The target is a putative N-acetylmannosaminyltransferase from Bacillota.

Target sequence: MDILGIKIDNIDMENALLKASDALSDNESFRYIFTPNAEICMAAIKDSSLMEVLNSSFMNIPDGDGVVLASKILKTPLKEKVPGCVFVQNLLGMGKTFSVYLLGASYDSVSTAIKNIRLRYPHITIAGFHDGFFSTDQEKEIIDDINAKKPDLIIVGLGAPKQEFFLYKHRYNIHSGLAIGAGGTIDIISGFSRRAPEFFCKHKLEWFYRLLKQPVRFRRMLNIPLFLIKCRQHARKTKKAYKKKNRRT

Starting minibinder: MTIEEVFEEFKEKLEKLLLEALDEYEKNPNPDEEEFQEELYKEFMKLYREFEKKLKEAAEKEKKKKQ

In silico complex, binder last:
Amino acid sequence: MDILGIKIDNIDMENALLKASDALSDNESFRYIFTPNAEICMAAIKDSSLMEVLNSSFMNIPDGDGVVLASKILKTPLKEKVPGCVFVQNLLGMGKTFSVYLLGASYDSVSTAIKNIRLRYPHITIAGFHDGFFSTDQEKEIIDDINAKKPDLIIVGLGAPKQEFFLYKHRYNIHSGLAIGAGGTIDIISGFSRRAPEFFCKHKLEWFYRLLKQPVRFRRMLNIPLFLIKCRQHARKTKKAYKKKNRRT
Amino acid sequence: MTIEEVFEEFKEKLEKLLLEALDEYEKNPNPDEEEFQEELYKEFMKLYREFEKKLKEAAEKEKKKKQ
Repeated sequence: MDILGIKIDNIDMENALLKASDALSDNESFRYIFTPNAEICMAAIKDSSLMEVLNSSFMNIPDGDGVVLASKILKTPLKEKVPGCVFVQNLLGMGKTFSVYLLGASYDSVSTAIKNIRLRYPHITIAGFHDGFFSTDQEKEIIDDINAKKPDLIIVGLGAPKQEFFLYKHRYNIHSGLAIGAGGTIDIISGFSRRAPEFFCKHKLEWFYRLLKQPVRFRRMLNIPLFLIKCRQHARKTKKAYKKKNRRT
Repeated sequence: MTIEEVFEEFKEKLEKLLLEALDEYEKNPNPDEEEFQEELYKEFMKLYREFEKKLKEAAEKEKKKKQ
């Protein structure tokens, strides 16, 4: 499915998990999954480098209500949203035995996430980890460590778009495995990422709670309504082109 | 004002600001997206600073009531 040039998989949670599980069984190639939301979609429309990166993935799962709403405006509706953190946790919890490498978050957060994964998901082995605070000079050492440990799954929590560019940059240097660019998922698993109080969650106001905590996020959040405006403008152009074609016939 | 009233006031002002600004942006045939975001961020920060001030005042008032 194409949303303003971005290839988004029209896939539900169950089928996304099946496709990822099948990919985990193939140790001869390196593939990666992204979880684009409306913010990164808008950034990709403005940045052809990011567009190329997003469209290079094995799978782009629709993460958030904004992407689903955009698909409805464009008359190509997605089945459902597939939140990246829920997707990763469900994949870990499928009961299949595989190894995991965690790349990202603070050292304390990733260390705690490892402890929690061992407790919650007994069929998962930890192949290795590295915190997300590294320089470009350290990237080779991290790639070499991943290749030496040969994890089945690589959870990358470097934040968008840094995680997407990292996976794209190294796509020919990582020999095997399935990577998932999953934003704050490591912090959620560790418990270092606080969920909004129940009041905000029940009223679909988690965005408002996050904004109150970090007001500088306001600029990034504007990408959501601006993305939807671009979708409406595109839908109007498509409708006009259709009417013009029919008048010629 | 109560703490709840301070939150509700900020939410209402922010919703109005966003709806009006985005409606004008979509109707503009030649919008400057960077200028729009910068101007709207400035207006947002004005509302946020007012909210912070009122929230502090409401919290102090509730603290005195408990004493």

All structures and outcomes here come from computed predictions, not from measurements.

The first mutant changes Leu22 to Met and Tyr25 to Phe, both in binder helix 1. Computed binding goes down sharply. In the starting design, Leu22 rests against the target's Pro225 and Tyr25 against its Leu226. The mutant cannot be placed reliably on the target, so there are no new contacts to interpret.

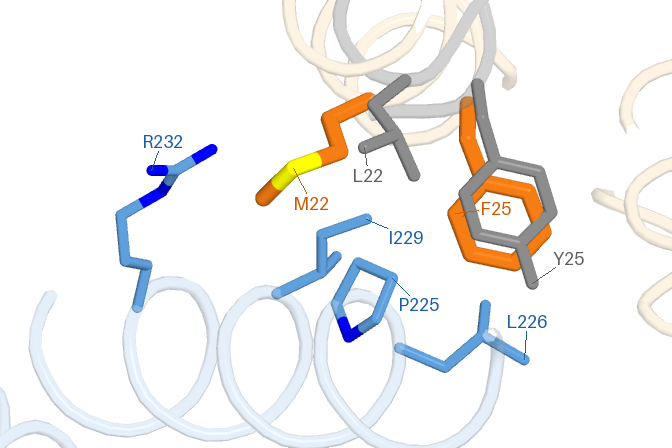
Leu22 to Met and Tyr25 to Phe near target Pro225, Leu226, Ile229 and Arg232, with old side chains gray, new ones orange and target residues blue. Dashes in these pictures mark polar contacts in a single prediction; the text counts only contacts that most of the models share.

With Tyr25 to Phe alone, computed binding goes down relative to the start. The ring still meets target Leu226 and now reaches Ile229, while binder Phe7 picks up target Phe200. These contacts do not explain the decline, though the missing hydroxyl may matter. The steeper fall of the previous mutant suggests that Met22 adds a cost there.

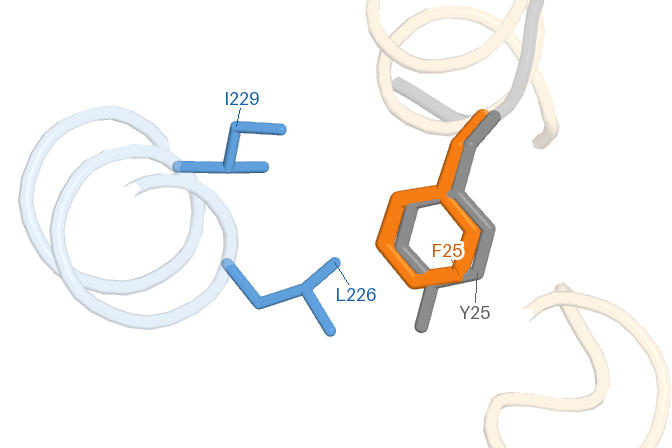
Tyr25 to Phe, beside target Leu226 and Ile229.

Next come Lys11 to Arg in helix 1 and Glu33 to Val in helix 2, and computed binding goes up. Lys11 only grazes target Phe208, and Arg11 brushes both that ring and Leu205. Glu33 forms a salt bridge with target Lys46 and leans on Leu226, whereas the small, nonpolar Val33 just skims both. Elsewhere, binder Phe7, Leu14 and Tyr25 gain contacts with target Phe200, Phe208 and Ile229, respectively. Better hydrophobic seating of helix 1 may outweigh the lost salt bridge, but neither substitution can be credited alone. Both are carried forward in the new running best.

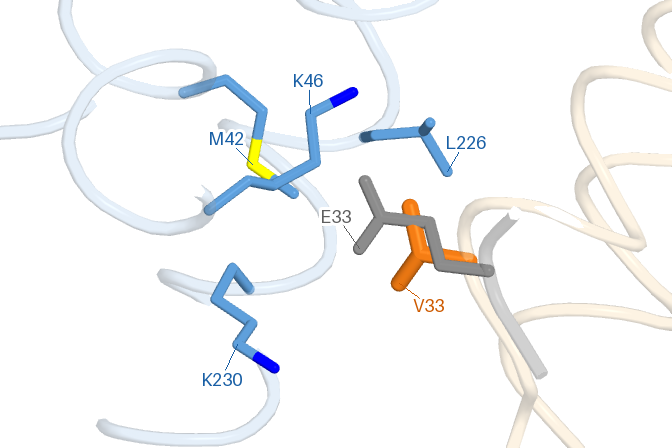
Glu33 to Val, with target Met42, Lys46, Leu226 and Lys230.

Changing Leu18 to Val in helix 1 and Leu40 to Tyr in helix 2 sends computed binding far down. In the running best, both leucines lie against target Phe218, and Leu40 also meets target Leu222. No dependable bound arrangement emerges for the mutant. Shortening one side chain while enlarging the other may spoil their joint fit around the target's ring.

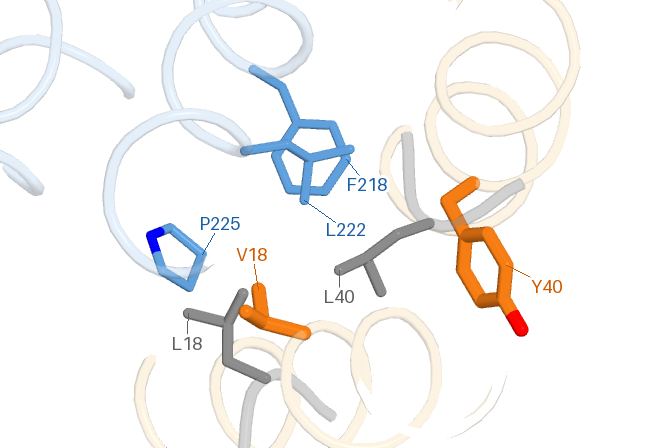
Leu18 to Val and Leu40 to Tyr, near target Phe218, Leu222 and Pro225.

For Phe10 to Ile in helix 1 with Tyr41 to Trp in helix 2, computed binding goes down. Phe10 spans target Phe208 and Leu212, but the smaller Ile10 reaches only Phe208. Trp41 keeps the tyrosine's contact with target Phe218 while trading Arg219 for Pro215 and Val216. Either lost contact could account for the result.

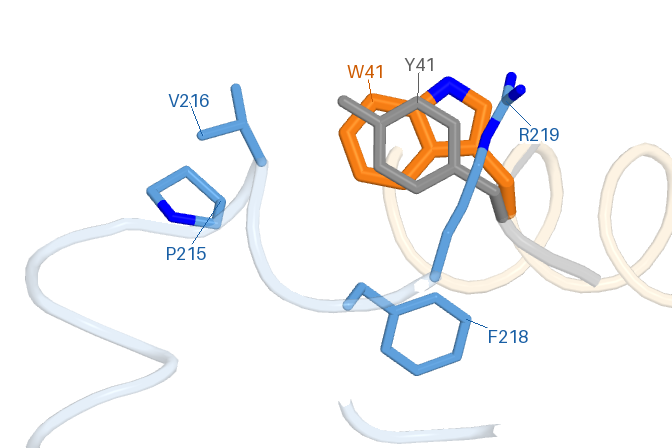
Tyr41 to Trp, with target Pro215, Val216, Phe218 and Arg219.

The single substitution Glu38 to Asp, in helix 2, brings computed binding up. Both acids form a salt bridge with target Arg219, but aspartate is shorter by a methylene group. A backbone hydrogen bond also appears between binder Glu34 and that arginine. Plausibly the shorter acid holds the flexible arginine where the helix can engage it more fully. Asp38 joins Arg11 and Val33 in the running best.

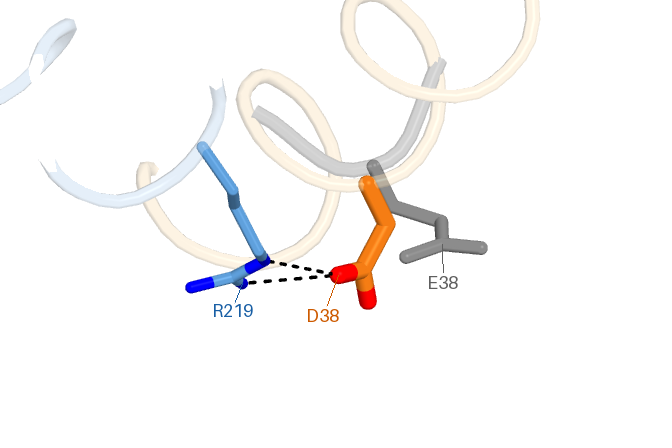
Glu38 to Asp, beside target Arg219.

Back in helix 1, Leu18 to Phe takes computed binding down. The leucine contacts target Phe218, and the phenylalanine keeps that partner while adding Leu222 and Pro225. Contacts alone therefore do not account for the loss. A large, rigid ring may fit this space less comfortably, and touching more of the target need not mean fitting it better.

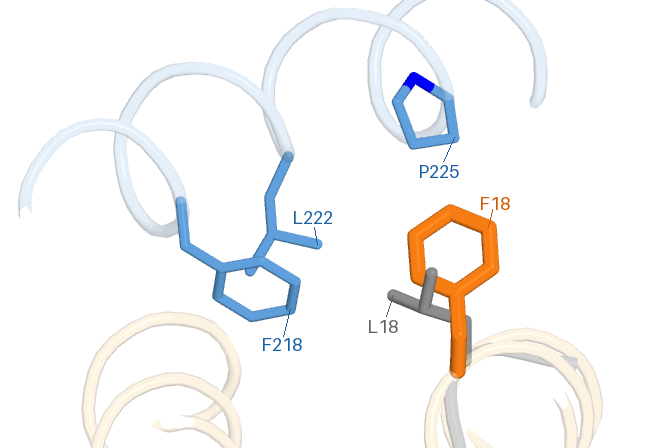
Leu18 to Phe, with target Phe218, Leu222 and Pro225.

When the substitution is Phe36 to Leu, in helix 2, computed binding drops steeply. Phe36 sits against target Leu226, which Leu36 hardly reaches. Binder Val33 also loses contact with target Lys46, as does binder Leu40 with target Phe218. The broad ring seems to support this whole stretch of helix on the target, a role that a smaller hydrophobic side chain may be unable to fill.

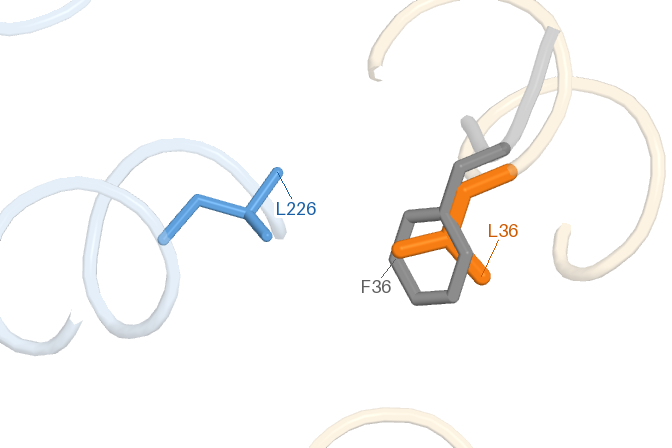
Phe36 to Leu, beside target Leu226.

Another mutant pairs Phe7 to Trp with Glu26 to Trp, at opposite ends of helix 1. Computed binding goes down by a large margin. Phe7 normally touches target Phe200 and Leu212. Glu26 lies against target Ile229, forms salt bridges with Arg232 and Arg236, and shares a backbone hydrogen bond with Gln233. The mutant's placement is uncertain, but a neutral indole cannot replace those charge pairs, which is one likely cost.

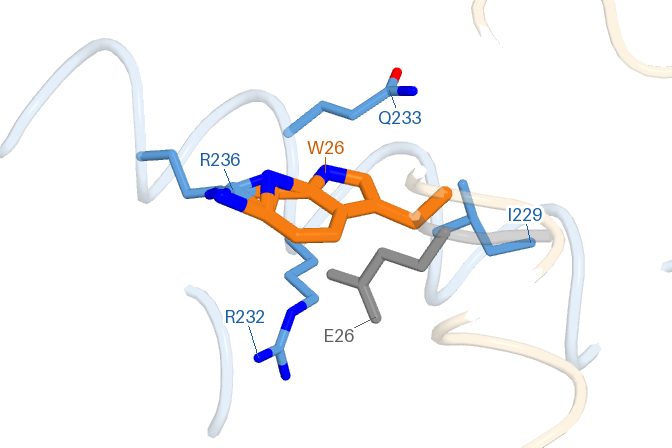
Glu26 to Trp, with target Ile229, Arg232, Gln233 and Arg236.

Combining Leu14 to His with Leu18 to Phe, a turn apart in helix 1, drives computed binding far down. In the running best, Leu14 touches target Phe208 and Phe218, and Leu18 shares the latter. The mutant yields no trustworthy complex. Since Phe18 alone costs less, the polar histidine probably adds a penalty in these nonpolar surroundings.

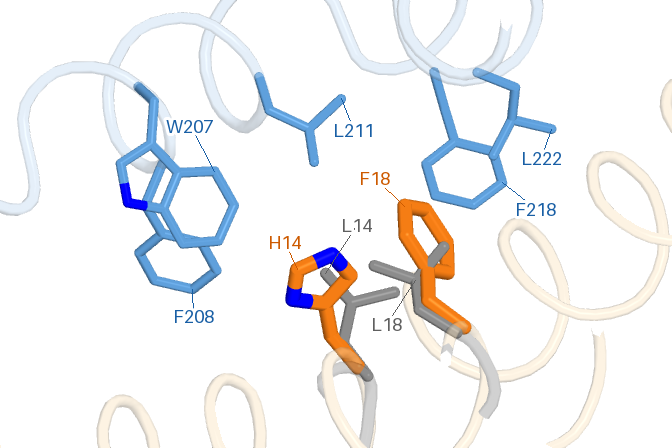
Leu14 to His and Leu18 to Phe, laid onto the earlier design's pose, with target Trp207, Phe208, Leu211, Phe218 and Leu222.

In helix 2, Gln37 to Leu is tried with Leu40 to Gln, and computed binding falls heavily. Gln37 hydrogen bonds to target Lys46, Asn223 and the backbone of Arg219, while nestling against Arg219, Leu222 and Leu226. Leu40 covers target Phe218 and Leu222. The new contacts cannot be assigned with confidence, but the swap looks mismatched at both sites: a leucine side chain cannot make those hydrogen bonds, and glutamine brings an amide to a greasy patch.

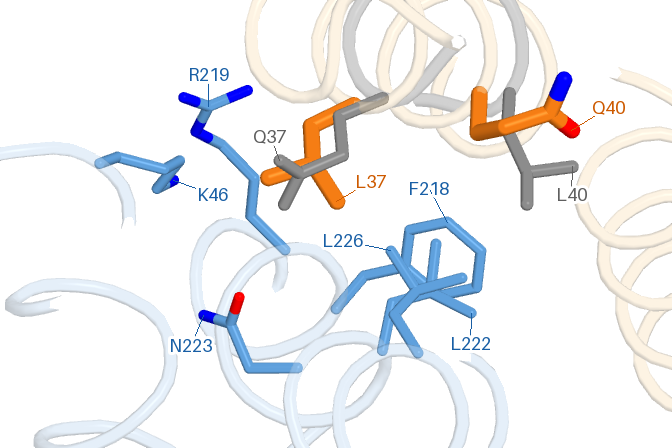
Gln37 to Leu and Leu40 to Gln, with target Lys46, Phe218, Arg219, Leu222, Asn223 and Leu226.

With Leu40 to Ala and Phe44 to Gly, also in helix 2, computed binding goes down greatly. The original side chains together cover target Leu211, Pro215, Phe218 and Leu222, and the mutant has no reliable binding position. Losing so much nonpolar surface is a likely cause, and glycine may also loosen the helix.

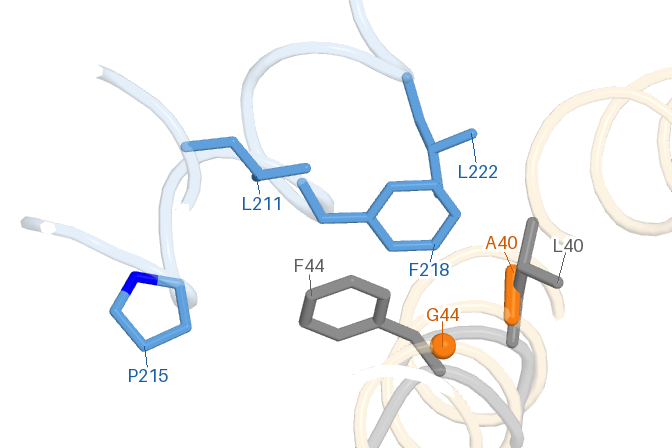
Leu40 to Ala and Phe44 to Gly, near target Leu211, Pro215, Phe218 and Leu222.

Pairing Phe7 to Trp with Phe10 to Tyr in helix 1 lowers computed binding. Trp7 retains target Phe200 and Leu212 and adds Phe208 and Tyr209. Tyr10, however, loses target Leu212 and only grazes Phe208. In helix 2, Phe44 gains contact with target Leu212, while Tyr48 loses its hydrogen bond to that residue's backbone. The larger rings may shift how both helices sit here.

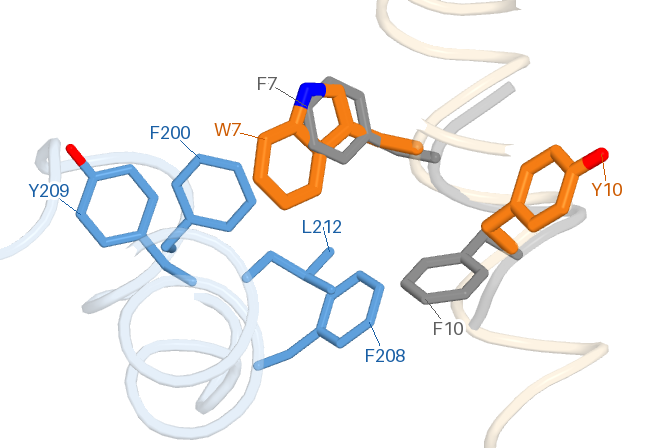
Phe7 to Trp and Phe10 to Tyr, with target Phe200, Phe208, Tyr209 and Leu212.

After Tyr48 to Arg, in helix 2, computed binding goes down. Arginine still lies against target Pro215 but lacks the tyrosine's hydrogen bond to the backbone of target Leu212. Binder Phe7 and Phe10 also lose touch with that leucine. This suggests that the tyrosine's rigid ring and hydroxyl help align this end of the interface.

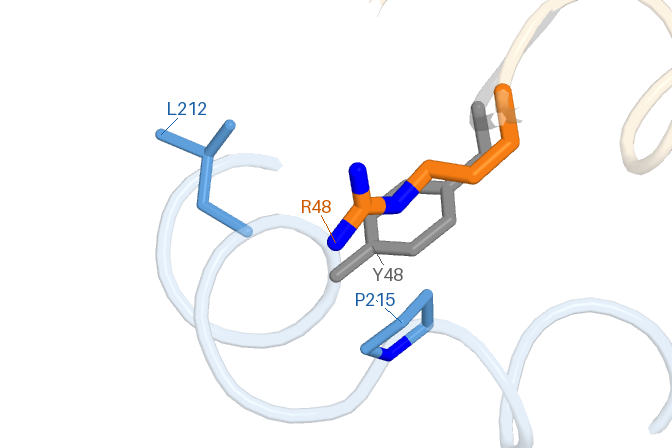
Tyr48 to Arg, beside target Leu212 and Pro215.

A mutant carrying Leu18 to Tyr in helix 1 and Tyr48 to Gln in helix 2 sees computed binding go sharply down. It alters both the contact with target Phe218 and the hold on target Leu212 and Pro215, and its modelled complex is too uncertain to read. The result fits the earlier losses from a ring at position 18 and from removing Tyr48, though their shares here are unknown.

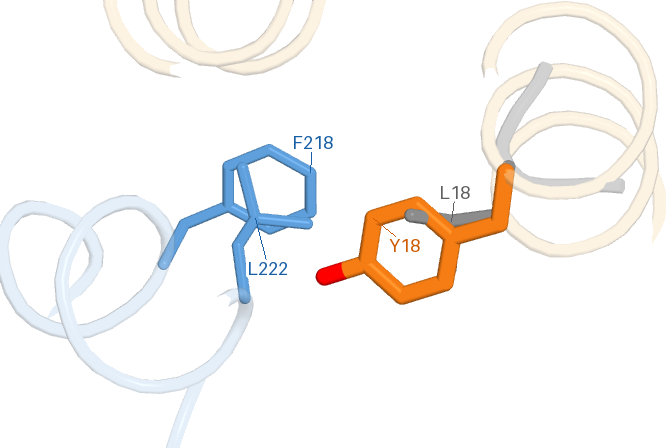
Leu18 to Tyr, laid onto the earlier design's pose, with target Phe218 and Leu222.

The best design overall carries Lys11 to Arg, Glu33 to Val and Glu38 to Asp. Its computed binding is far above that of the start, and its interface is predicted with confidence.

Final minibinder: MTIEEVFEEFREKLEKLLLEALDEYEKNPNPDVEEFQDELYKEFMKLYREFEKKLKEAAEKEKKKKQ

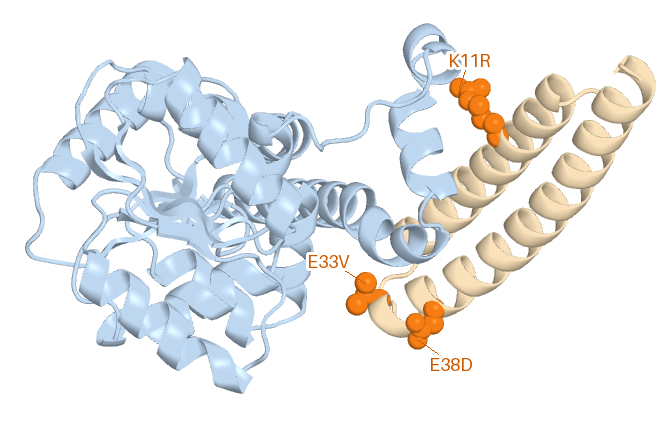
The whole final complex, with the target pale blue, the binder pale orange and the side chains that differ from the start as orange spheres.

Against this target, the predictions favor two helices that cover a long hydrophobic surface with closely fitted side chains. Binder Phe7, Phe10 and Phe51 gather around target Leu212. Binder Leu14, Leu18, Leu40, Tyr41 and Phe44 surround target Phe218. Binder Leu22, Tyr25 and Phe36 cover the patch formed by target Pro225, Leu226 and Ile229. Single substitutions support leucine over phenylalanine at 18, tyrosine over phenylalanine at 25 and, most strongly, phenylalanine over leucine at 36.

Around this core, the predictions favor well-placed polar groups: an acid at 26 for target Arg232 and Arg236, glutamine at 37 for its hydrogen bonds, Glu34 and the short Asp38 for target Arg219, and tyrosine at 48 for the backbone of target Leu212. Binder Arg11 and Val33 are favored as a pair. The changes to avoid are polar or much smaller residues in the core, bulkier rings added just for extra contact, and nonpolar replacements for Glu26 or Gln37, although much of that evidence comes from paired substitutions.